# Design review: a minibinder against a Pleosporales AA1-like protein

The surface covered by the binder consisted mostly of loops, bordered by short helical stretches and a little strand, and it mixed aromatic side chains with small and polar residues. It belonged to an AA1-like domain-containing protein from Pleosporales.

Target sequence: MQFSTILASTVLAFATGITAAPTPGQVTLRIFNDQSGINSEATIAADGKPNYITTIFANTAIGNAGFVGTSAQLVQFSDTTKCTLVNQNGWNWTIELDGRSKNFADLDGDVTKPIPTWIGGFTFQCSQA

The starting design was a 75-residue minibinder that met this surface with its first and third helices.

Starting sequence: SEAEESAKLLQKVMDAAMKALKEGKTPEEAQKAAEKVAKENATKEQREIFKLAVNAFLSQYPGEPQDFEWDFSDS

Modelled complex:
């Protein structure tokens, strides 16, 4: 219900838009562990805020198995989605994913064979237009 | 929940390994620090999970695969 004259007390379109603004787009990340054969997903808002992997993957197969993965994939996203997985464990390591050209990444740094990676110390953050 | 509590405990186990590495200790010493926290706080089932996670972490740091044995004999 819009109060037409009163937000006349405040610019009308503005007040309703703020409280009812569309939810930011969602992004779903799937983490795989190719050695165990498990995978699971977590969904976040694409609002630029960091999300700890230990929080968003708790109660998932990957989390219940200790937050170890070999690869990551965006499975719900838009063409403008841009995401990072950022290591918070004391050395700089950033894995970039985006909705246009790189929606999948190996998590390890070894080009000769996949090495399982503990991602429990990572954050996952996304933005989109 | 049990999953959230388990995740918090794993973070504590990993914090012990990270602290050892920041102090200049070897990956093997870091593993022993993590193992001690796990033995004091984790169930037998959790310890197996945590062993795999710690080995994965130490393989990232310093970039060679690590596969340390853990001693779970005090069950």
């Amino acid at each position: 219900m819009q109060f037409s004259t009163i937000l006349a007390s405040t610019v009308l379109a503005f007040a309703t838009g703020i409280t009812a603004a569309p939810t930011p787009g969602q992004v779903t990340l799937r983490i795989f562990n190719d050695q165990s054969g498990i995978n699971s997903e977590a969904t976040i808002a694409a609002d630029g805020k960091p999300n700890y992997i230990t929080t968003i993957f708790a109660n998932t197969a990957i989390g219940n198995a200790g937050f170890v993965g070999t690869s990551a994939q965006l499975v719900q996203f838009s063409d403008t989605t841009k995401c990072t997985l950022v290591n918070q464990n004391g050395w700089n390591w950033t894995i970039e994913l985006d909705g246009r050209s790189k929606n999948f990444a190996d998590l390890d740094g070894d080009v000769t064979k996949p090495i399982p990676t503990w991602i429990g110390g990572f954050t996952f953050q996304c933005s989109q237009a | 929940s049990e999953a959230e509590e388990s995740a918090k405990l794993l973070q504590k186990v990993m914090d012990a390994a990270m602290k050892a590495l920041k102090e200049g200790k070897t990956p093997e010493e870091a593993q022993k620090a993590a193992e001690k926290v796990a033995k004091e706080n984790a169930t037998k089932e959790q310890r197996e999970i945590f062993k795999l996670a710690v080995n994965a972490f130490l393989s990232q740091y310093p970039g060679e695969p690590q596969d340390f044995e853990w001693d779970f004999s005090d069950s």

All structures were computed, and every statement about binding is a prediction from a modeled interface, with nothing measured. In each round, a script chose mutations and applied them to the current lead, the best design up to that point. Mutations always refer to the binder, and target residues are labeled as such.

## Round 1: p.Ala53Lys

Binder Ala53, in helix 3, rested against target Trp118. The p.Ala53Lys variant showed greatly reduced predicted binding and was set aside. It could not be placed reliably on the target, probably because a long, charged lysine did not fit where a methyl group had met the indole ring.

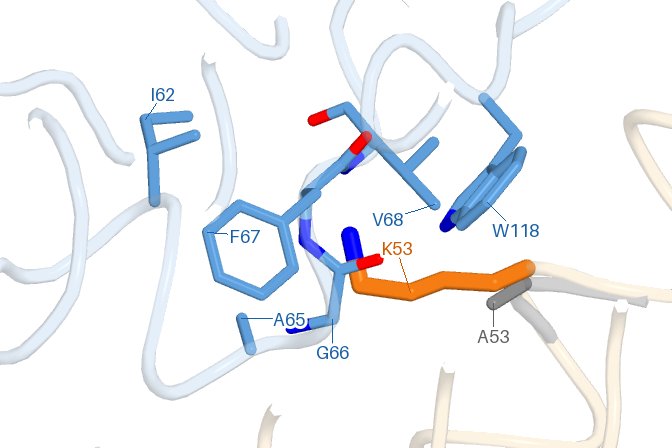
p.Ala53Lys overlaid on the earlier pose near target Phe67, Val68 and Trp118, with the old side chain gray, the new one orange and target residues blue. Each close-up shows one of several predicted models, with close polar atoms joined by dashes; some don't hold up in repeat predictions, and the text doesn't count them.

## Round 2: p.Ala56Gly/p.Tyr61Phe

In helix 3, binder Ala56 sat among target Val68, Pro116, Thr117 and Trp118, while binder Tyr61 touched target Trp91. In terms of predicted binding, p.Ala56Gly/p.Tyr61Phe made the binder far inferior to the current lead. No dependable complex emerged. Glycine may have left a cavity and loosened the helix, although the loss of the tyrosine hydroxyl was not tested separately.

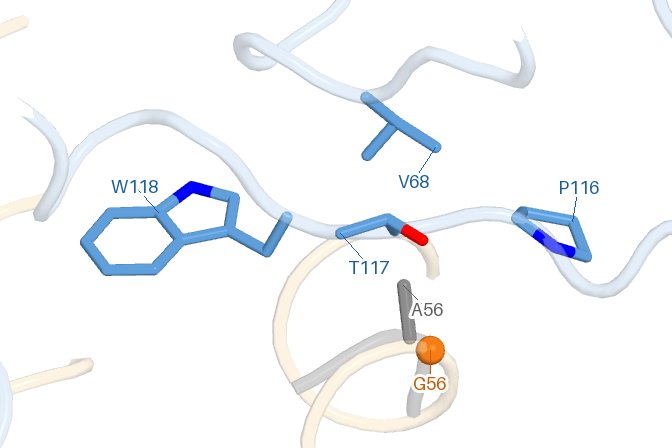
p.Ala56Gly overlaid on the earlier pose, with target Val68, Pro116, Thr117 and Trp118.

## Round 3: p.Phe57Lys

Binder Phe57, in helix 3, lay against target Trp91 and Trp118. Applied to this binder, p.Phe57Lys was predicted to be detrimental to binding. Lysine still reached target Trp118 but lost target Trp91, and the hydrogen bond from binder Gln60 to the backbone of target Trp118 disappeared. A flexible chain apparently replaced only part of the broad surface that the phenyl ring had offered the tryptophans.

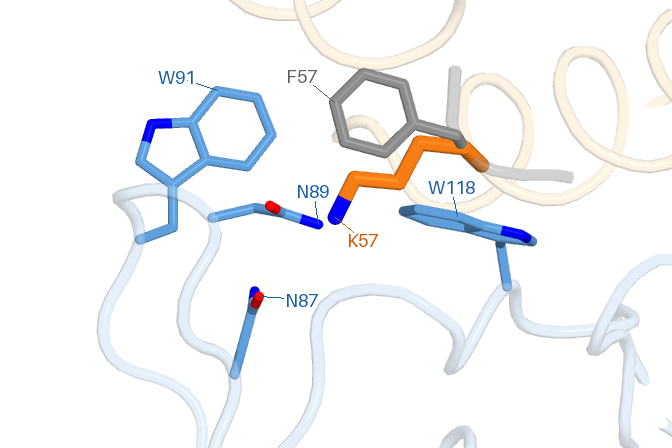
p.Phe57Lys beside target Asn89, Trp91 and Trp118.

## Round 4: p.Phe57Asn/p.Gln60Ile

Binder Phe57 bridged target Trp91 and Trp118. A turn further on, binder Gln60 touched target Trp93 and Thr117 and hydrogen-bonded to the backbone of target Trp118. Following p.Phe57Asn/p.Gln60Ile, modeled binding was sharply reduced, and the binder's position became uncertain. Asparagine lacks an aromatic face and the isoleucine side chain cannot hydrogen-bond, so either loss could have contributed.

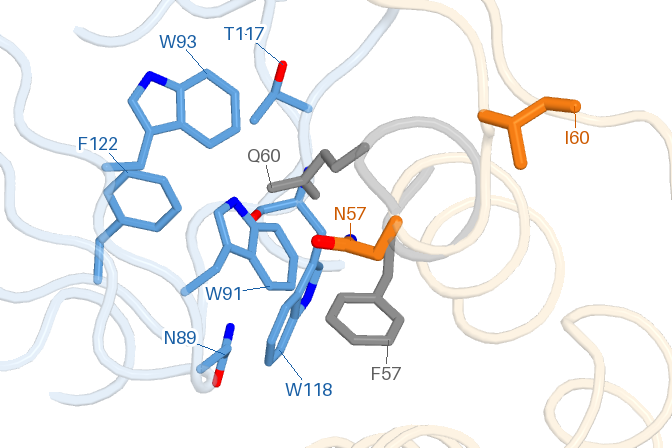
p.Phe57Asn/p.Gln60Ile overlaid on the earlier pose, with target Trp91, Trp93, Thr117 and Trp118.

## Round 5: p.Leu10Lys/p.Ser59Ile

Binder Leu10, in helix 1, contacted target Gly66 and Trp118, whereas binder Ser59, in helix 3, only grazed target Ile115. Binding was modeled for p.Leu10Lys/p.Ser59Ile, which hurt it badly. No convincing bound arrangement was found. Burying a charge at position 10 was a plausible cause, but the isoleucine could not be excluded.

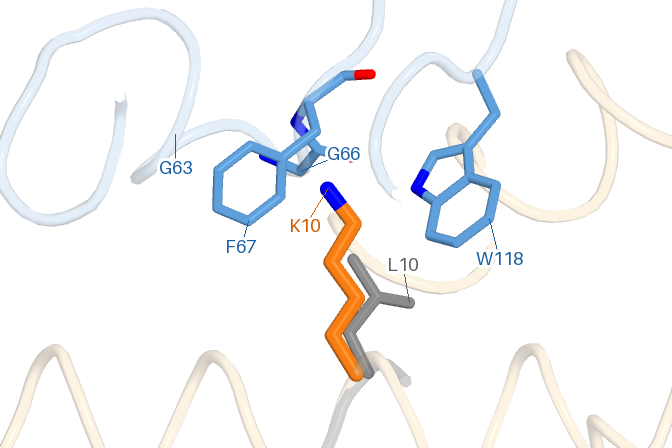
p.Leu10Lys overlaid on the earlier pose, with target Gly66, Phe67 and Trp118.

## Round 6: p.Met14Ala/p.Ile49Leu

Binder Met14, in helix 1, leaned on target Trp118, and binder Ile49, in helix 3, met target Ala65. The p.Met14Ala/p.Ile49Leu variant showed much weaker predicted binding, and its contacts could not be trusted. Shortening the methionine may have uncovered part of the tryptophan, though leucine's different branching could also have mattered.

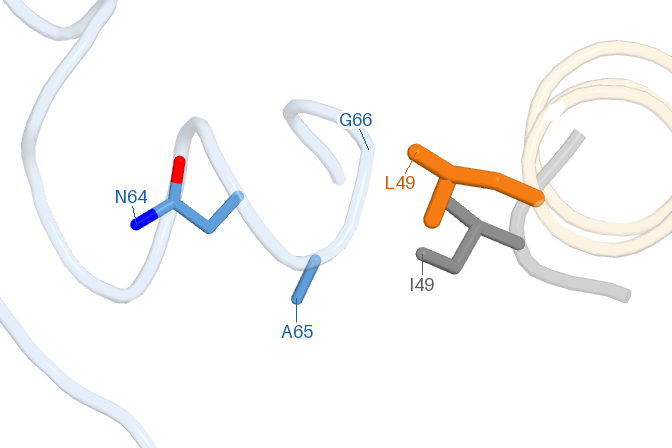
p.Ile49Leu beside target Asn64, Ala65 and Gly66.

## Round 7: p.Leu10His/p.Gln11Met

Binder Leu10 lay against target Gly66 and Trp118, while its neighbor Gln11 brushed target Trp118 and Gly120. In computed binding, p.Leu10His/p.Gln11Met left the binder inferior to the current lead. Histidine kept leucine's partners, added target Phe67 and hydrogen-bonded to target Trp118, and methionine met target Thr54 and Trp118. These richer contacts did not explain the decline. Stripping water from the polar histidine may have cost more than they returned.

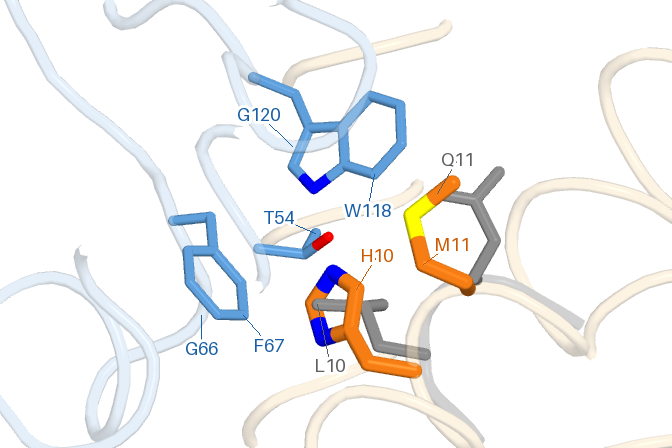
p.Leu10His/p.Gln11Met with target Thr54, Gly66, Phe67 and Trp118.

## Round 8: p.Gln11Trp/p.Phe57Ile

Binder Gln11 made marginal contact with target Trp118 and Gly120, and binder Phe57 covered target Trp91 and Trp118. Applied together, p.Gln11Trp/p.Phe57Ile was predicted to be highly detrimental to binding. The model gave no reliable placement. Tryptophan may have crowded helix 1 away from the target, or isoleucine, though hydrophobic, may have been a poor substitute for a flat ring.

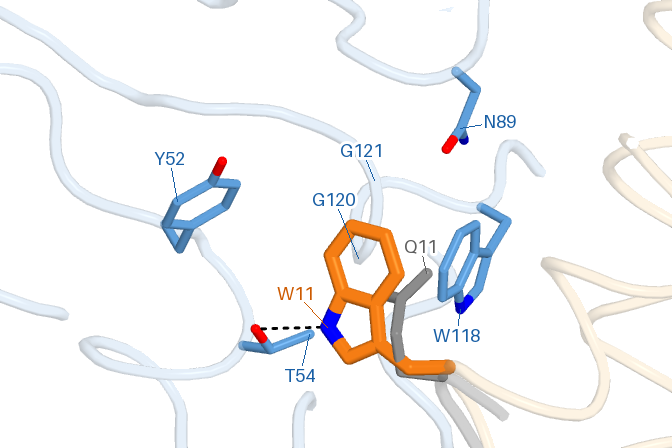
p.Gln11Trp near target Thr54, Asn89, Trp118 and Gly120.

## Round 9: p.Glu4Leu/p.Gln31Ser

Binder Glu4, early in helix 1, just reached target Ala58, while binder Gln31, in helix 2, had no lasting contact with the target. Following p.Glu4Leu/p.Gln31Ser, predicted binding was enhanced, and this variant replaced the starting design as the current lead. Leucine settled against target Ala58, and serine stayed out of the interface. A nonpolar partner for that target methyl group was the likelier explanation, but neither mutation was tested alone.

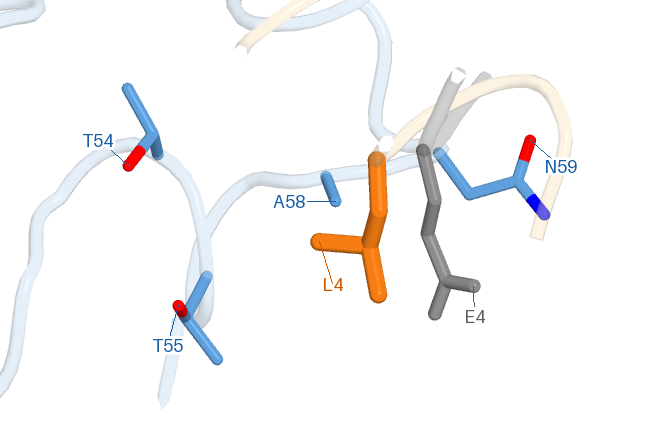
p.Glu4Leu beside target Thr54, Thr55, Ala58 and Asn59.

## Round 10: p.Met14Gln/p.Leu21His

In helix 1 of the current lead, Met14 touched target Trp118 and binder Leu21 touched target Trp91. Binding was computed for p.Met14Gln/p.Leu21His, which hurt it severely. The bound geometry was left unresolved. Both mutations put polar groups where nonpolar ones had met tryptophan rings, which probably made burial less favorable.

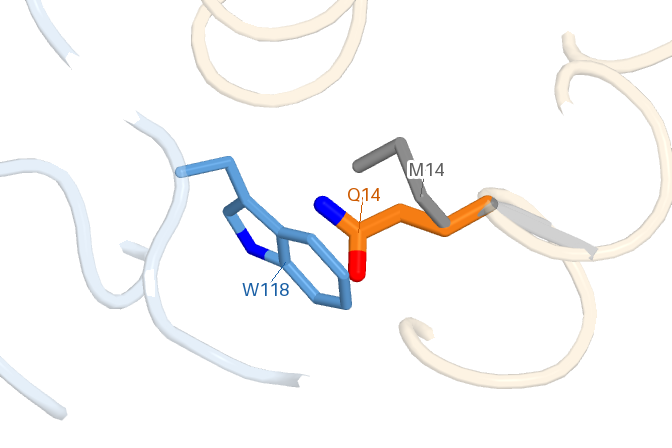
p.Met14Gln overlaid on the earlier pose, with target Trp118.

## Round 11: p.Pro62Ala

Binder Pro62, late in helix 3, had no consistent partner on the target. The p.Pro62Ala variant showed improved predicted binding and became the current lead. Alanine had no such partner either, so direct contacts did not account for the gain. Because proline lacks the backbone NH used in helical hydrogen bonding, alanine may have steadied the end of this interface helix.

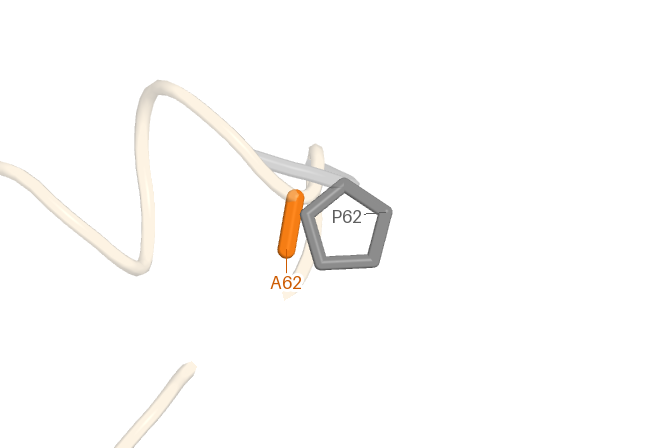
p.Pro62Ala, with no target residue close enough to be drawn.

## Round 12: p.Ala56Arg/p.Tyr61Val

Binder Ala56 now nestled against target Val68 and Pro116, and binder Tyr61 only skimmed target Trp91. In terms of expected binding, p.Ala56Arg/p.Tyr61Val made the binder far inferior to the current lead. No credible complex was obtained. Arginine was probably too large for the space around alanine, and valine, a weak helix former, may have added to the damage.

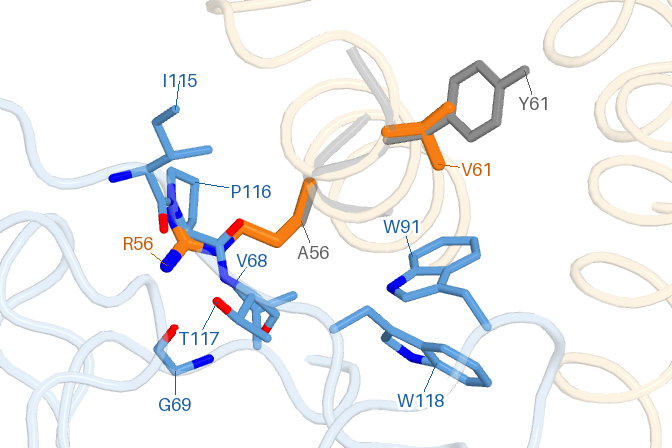
p.Ala56Arg/p.Tyr61Val overlaid on the earlier pose, with target Val68, Trp91, Pro116 and Trp118.

## Round 13: p.Met14Phe

Binder Met14 rested on target Trp118. Applied alone, p.Met14Phe was predicted to be strongly detrimental to binding, and the binder found no well-defined position. Hydrophobicity by itself therefore seemed insufficient. Methionine's flexible chain may have followed the indole surface in a way that a rigid ring could not, a reading compatible with the paired trials of the shorter alanine and the more polar glutamine.

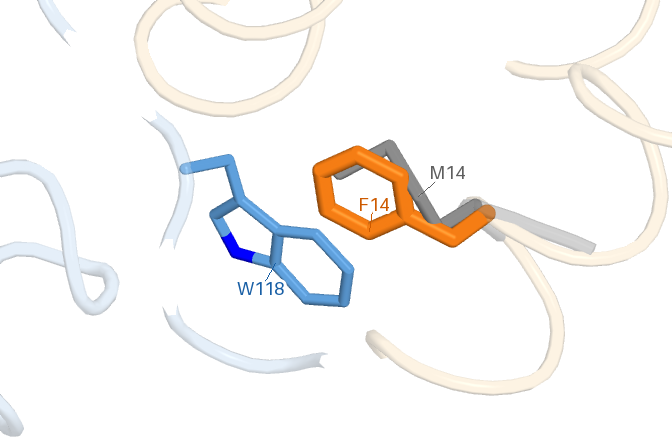
p.Met14Phe overlaid on the earlier pose, with target Trp118.

## Round 14: p.Gln60Leu

In the current lead, binder Gln60 contacted target Trp93. Following p.Gln60Leu, modeled binding was reduced. Leucine retained that contact and also reached target Thr117, so lost packing was not an evident cause. This position lay near polar groups of the target backbone, which may have favored a side chain able to hydrogen-bond with them or with water.

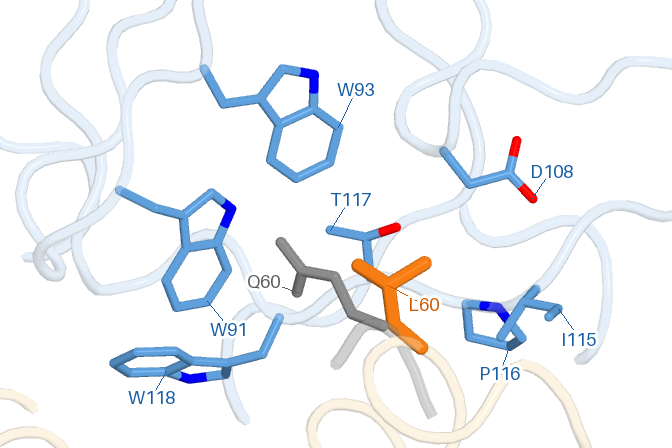
p.Gln60Leu among target Trp91, Trp93, Thr117 and Trp118.

## Round 15: p.Met18Asn/p.Gln60Ser

Binder Met18, in helix 1, lay against target Asn89, and binder Gln60 against target Trp93. Binding was modeled for p.Met18Asn/p.Gln60Ser, which helped it, and both mutations entered the current lead. Asparagine only brushed target Asn89 and Gly90, while serine kept the contact with target Trp93. Elsewhere, binder Gln11 and Ala53 gained packing against target Trp118, and binder Ala56 against target Thr117. The shorter side chains may have let both helices sit closer, though their contributions could not be separated.

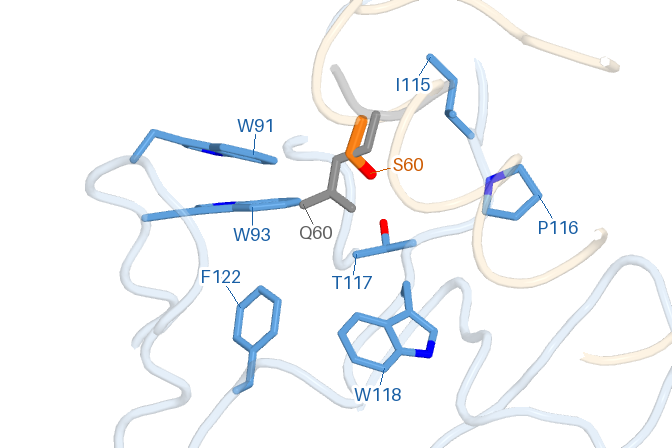
p.Gln60Ser among target Trp91, Trp93, Thr117 and Trp118.

## Round 16: p.Ala3Glu/p.Lys22Tyr

At opposite ends of helix 1, binder Ala3 touched target Ala58 and Asn59, and binder Lys22 grazed target Gly90. The p.Ala3Glu/p.Lys22Tyr variant showed greatly reduced predicted binding. The binder adopted a different pose, in which glutamate had no stable partner, while tyrosine met target Trp91, Trp93, Asp108 and Ile115 and hydrogen-bonded to target Thr117. These new contacts apparently did not compensate for leaving the earlier fit, and either mutation could have driven the move.

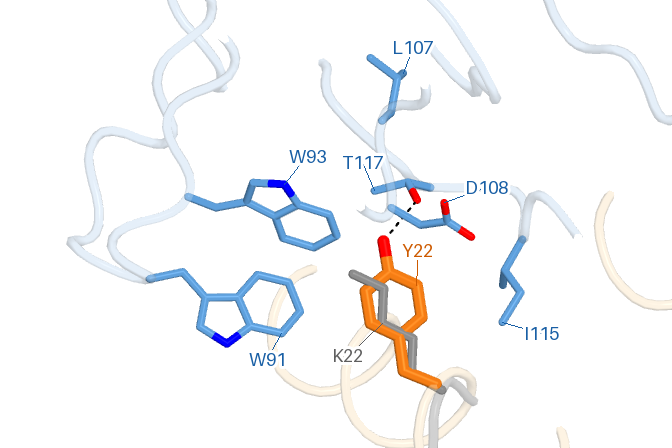
p.Lys22Tyr with the old binder overlaid on the new pose, near target Trp91, Trp93, Asp108, Ile115 and Thr117.

## Round 17: p.Glu64Leu

Binder Glu64, in the loop after helix 3, lightly touched target Ile115. In predicted binding, p.Glu64Leu made the binder inferior to the current lead. Leucine found no steady partner. Binder Asn18 gained a hydrogen bond to target Trp91, binder Leu21 met the same ring, and binder Lys22 hydrogen-bonded to the backbone of target Gly90. Meanwhile, binder Ala56, Phe57 and Ser60 lost target Trp118, Asn89 and Trp93, respectively. Contact seemed to have shifted toward the end of helix 1 at the expense of more valuable helix 3 packing.

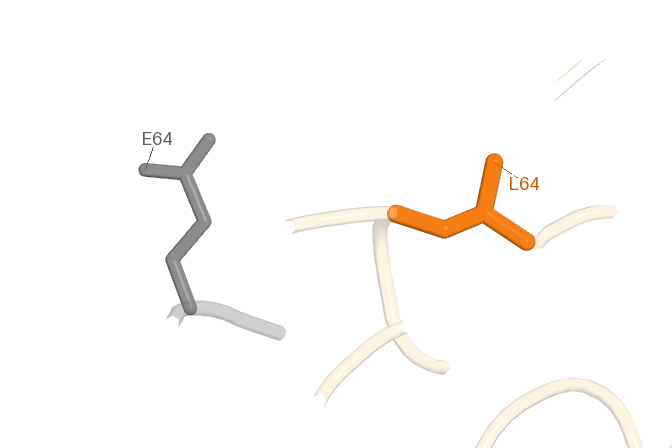
p.Glu64Leu with the old binder overlaid on the new pose and no target residue close enough to be drawn.

## Round 18: p.Leu52Val/p.Ala53Pro

Within helix 3, binder Leu52 skimmed target Val68, and binder Ala53 sat against target Trp118. Applied to the current lead, p.Leu52Val/p.Ala53Pro was predicted to be severely detrimental to binding. Valine remained marginal, and proline touched target Val68 and Trp118. However, binder Ala3, Gln11 and Ile49 lost their packing against target Ala58, Trp118 and Ala65, respectively. Such scattered losses suggested a distorted helix, as proline often causes, although valine may have contributed.

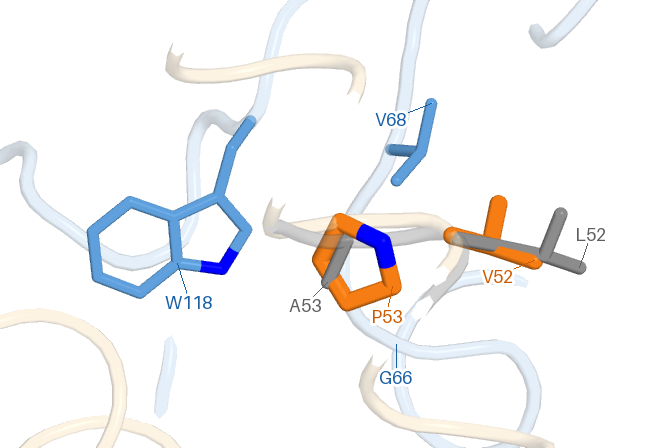
p.Leu52Val/p.Ala53Pro beside target Gly66, Val68 and Trp118.

## Round 19: p.Leu52Ser/p.Ala56Ile

Binder Leu52 lay at the edge of target Val68, and binder Ala56 fitted among target Val68, Pro116, Thr117 and Trp118. Following p.Leu52Ser/p.Ala56Ile, computed binding fell steeply, with no trustworthy placement on the target. Branched isoleucine probably overfilled the space at position 56, and serine may also have weakened the helix.

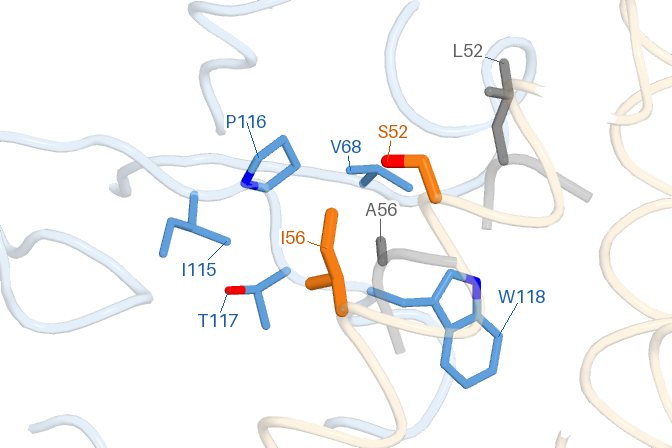
p.Leu52Ser/p.Ala56Ile with target Val68, Pro116, Thr117 and Trp118.

## The final design

The best design was the lead from round 15, carrying p.Glu4Leu/p.Met18Asn/p.Gln31Ser/p.Gln60Ser/p.Pro62Ala.

Final sequence: SEALESAKLLQKVMDAANKALKEGKTPEEASKAAEKVAKENATKEQREIFKLAVNAFLSSYAGEPQDFEWDFSDS

Its predicted binding was far better than that of the starting design, and its interface was modeled with confidence. Binder Leu4 contacted target Thr55 and Ala58, binder Ala7 met target Thr54 and Phe67, and binder Gln11 hydrogen-bonded to target Asn89. Along helix 3, binder Ile49 met target Ala65, and binder Tyr61 met target Trp91.

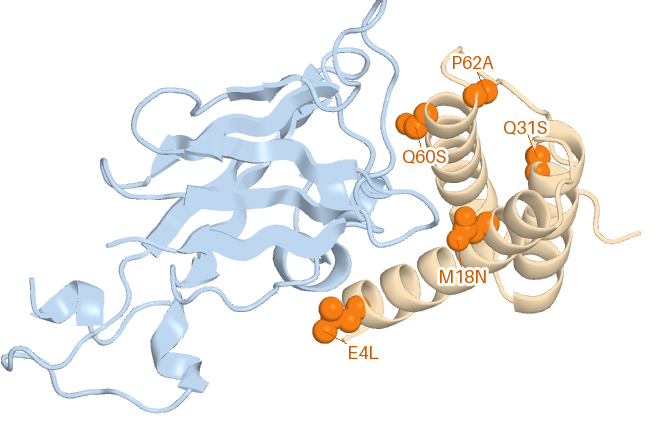
The whole final complex, with the target pale blue, the binder pale orange and side chains that differ from the start as orange spheres.

## What the predictions favored

The predictions favored a binder that enclosed target Trp118 between two helices, using binder Leu10, Gln11, Met14, Ala53, Ala56 and Phe57. Single mutations supported a flexible nonpolar chain at position 14, a small residue at 53 and an aromatic ring at 57 that also reached target Trp91. Evidence for leucine at 10 and alanine at 56 came only from paired mutations, but every variant that replaced either fared worse.

Around this core, the models favored leucine at position 4 and short polar residues at 18 and 60, all introduced in pairs, along with alanine over proline at 62. The changes they disfavored included lysine in the core, a rigid ring at 14, anything tried that was larger or smaller than alanine at 56, leucine at 60 or 64, and proline within helix 3. Extra contacts alone were a poor guide, since several variants gained them and still lost predicted binding.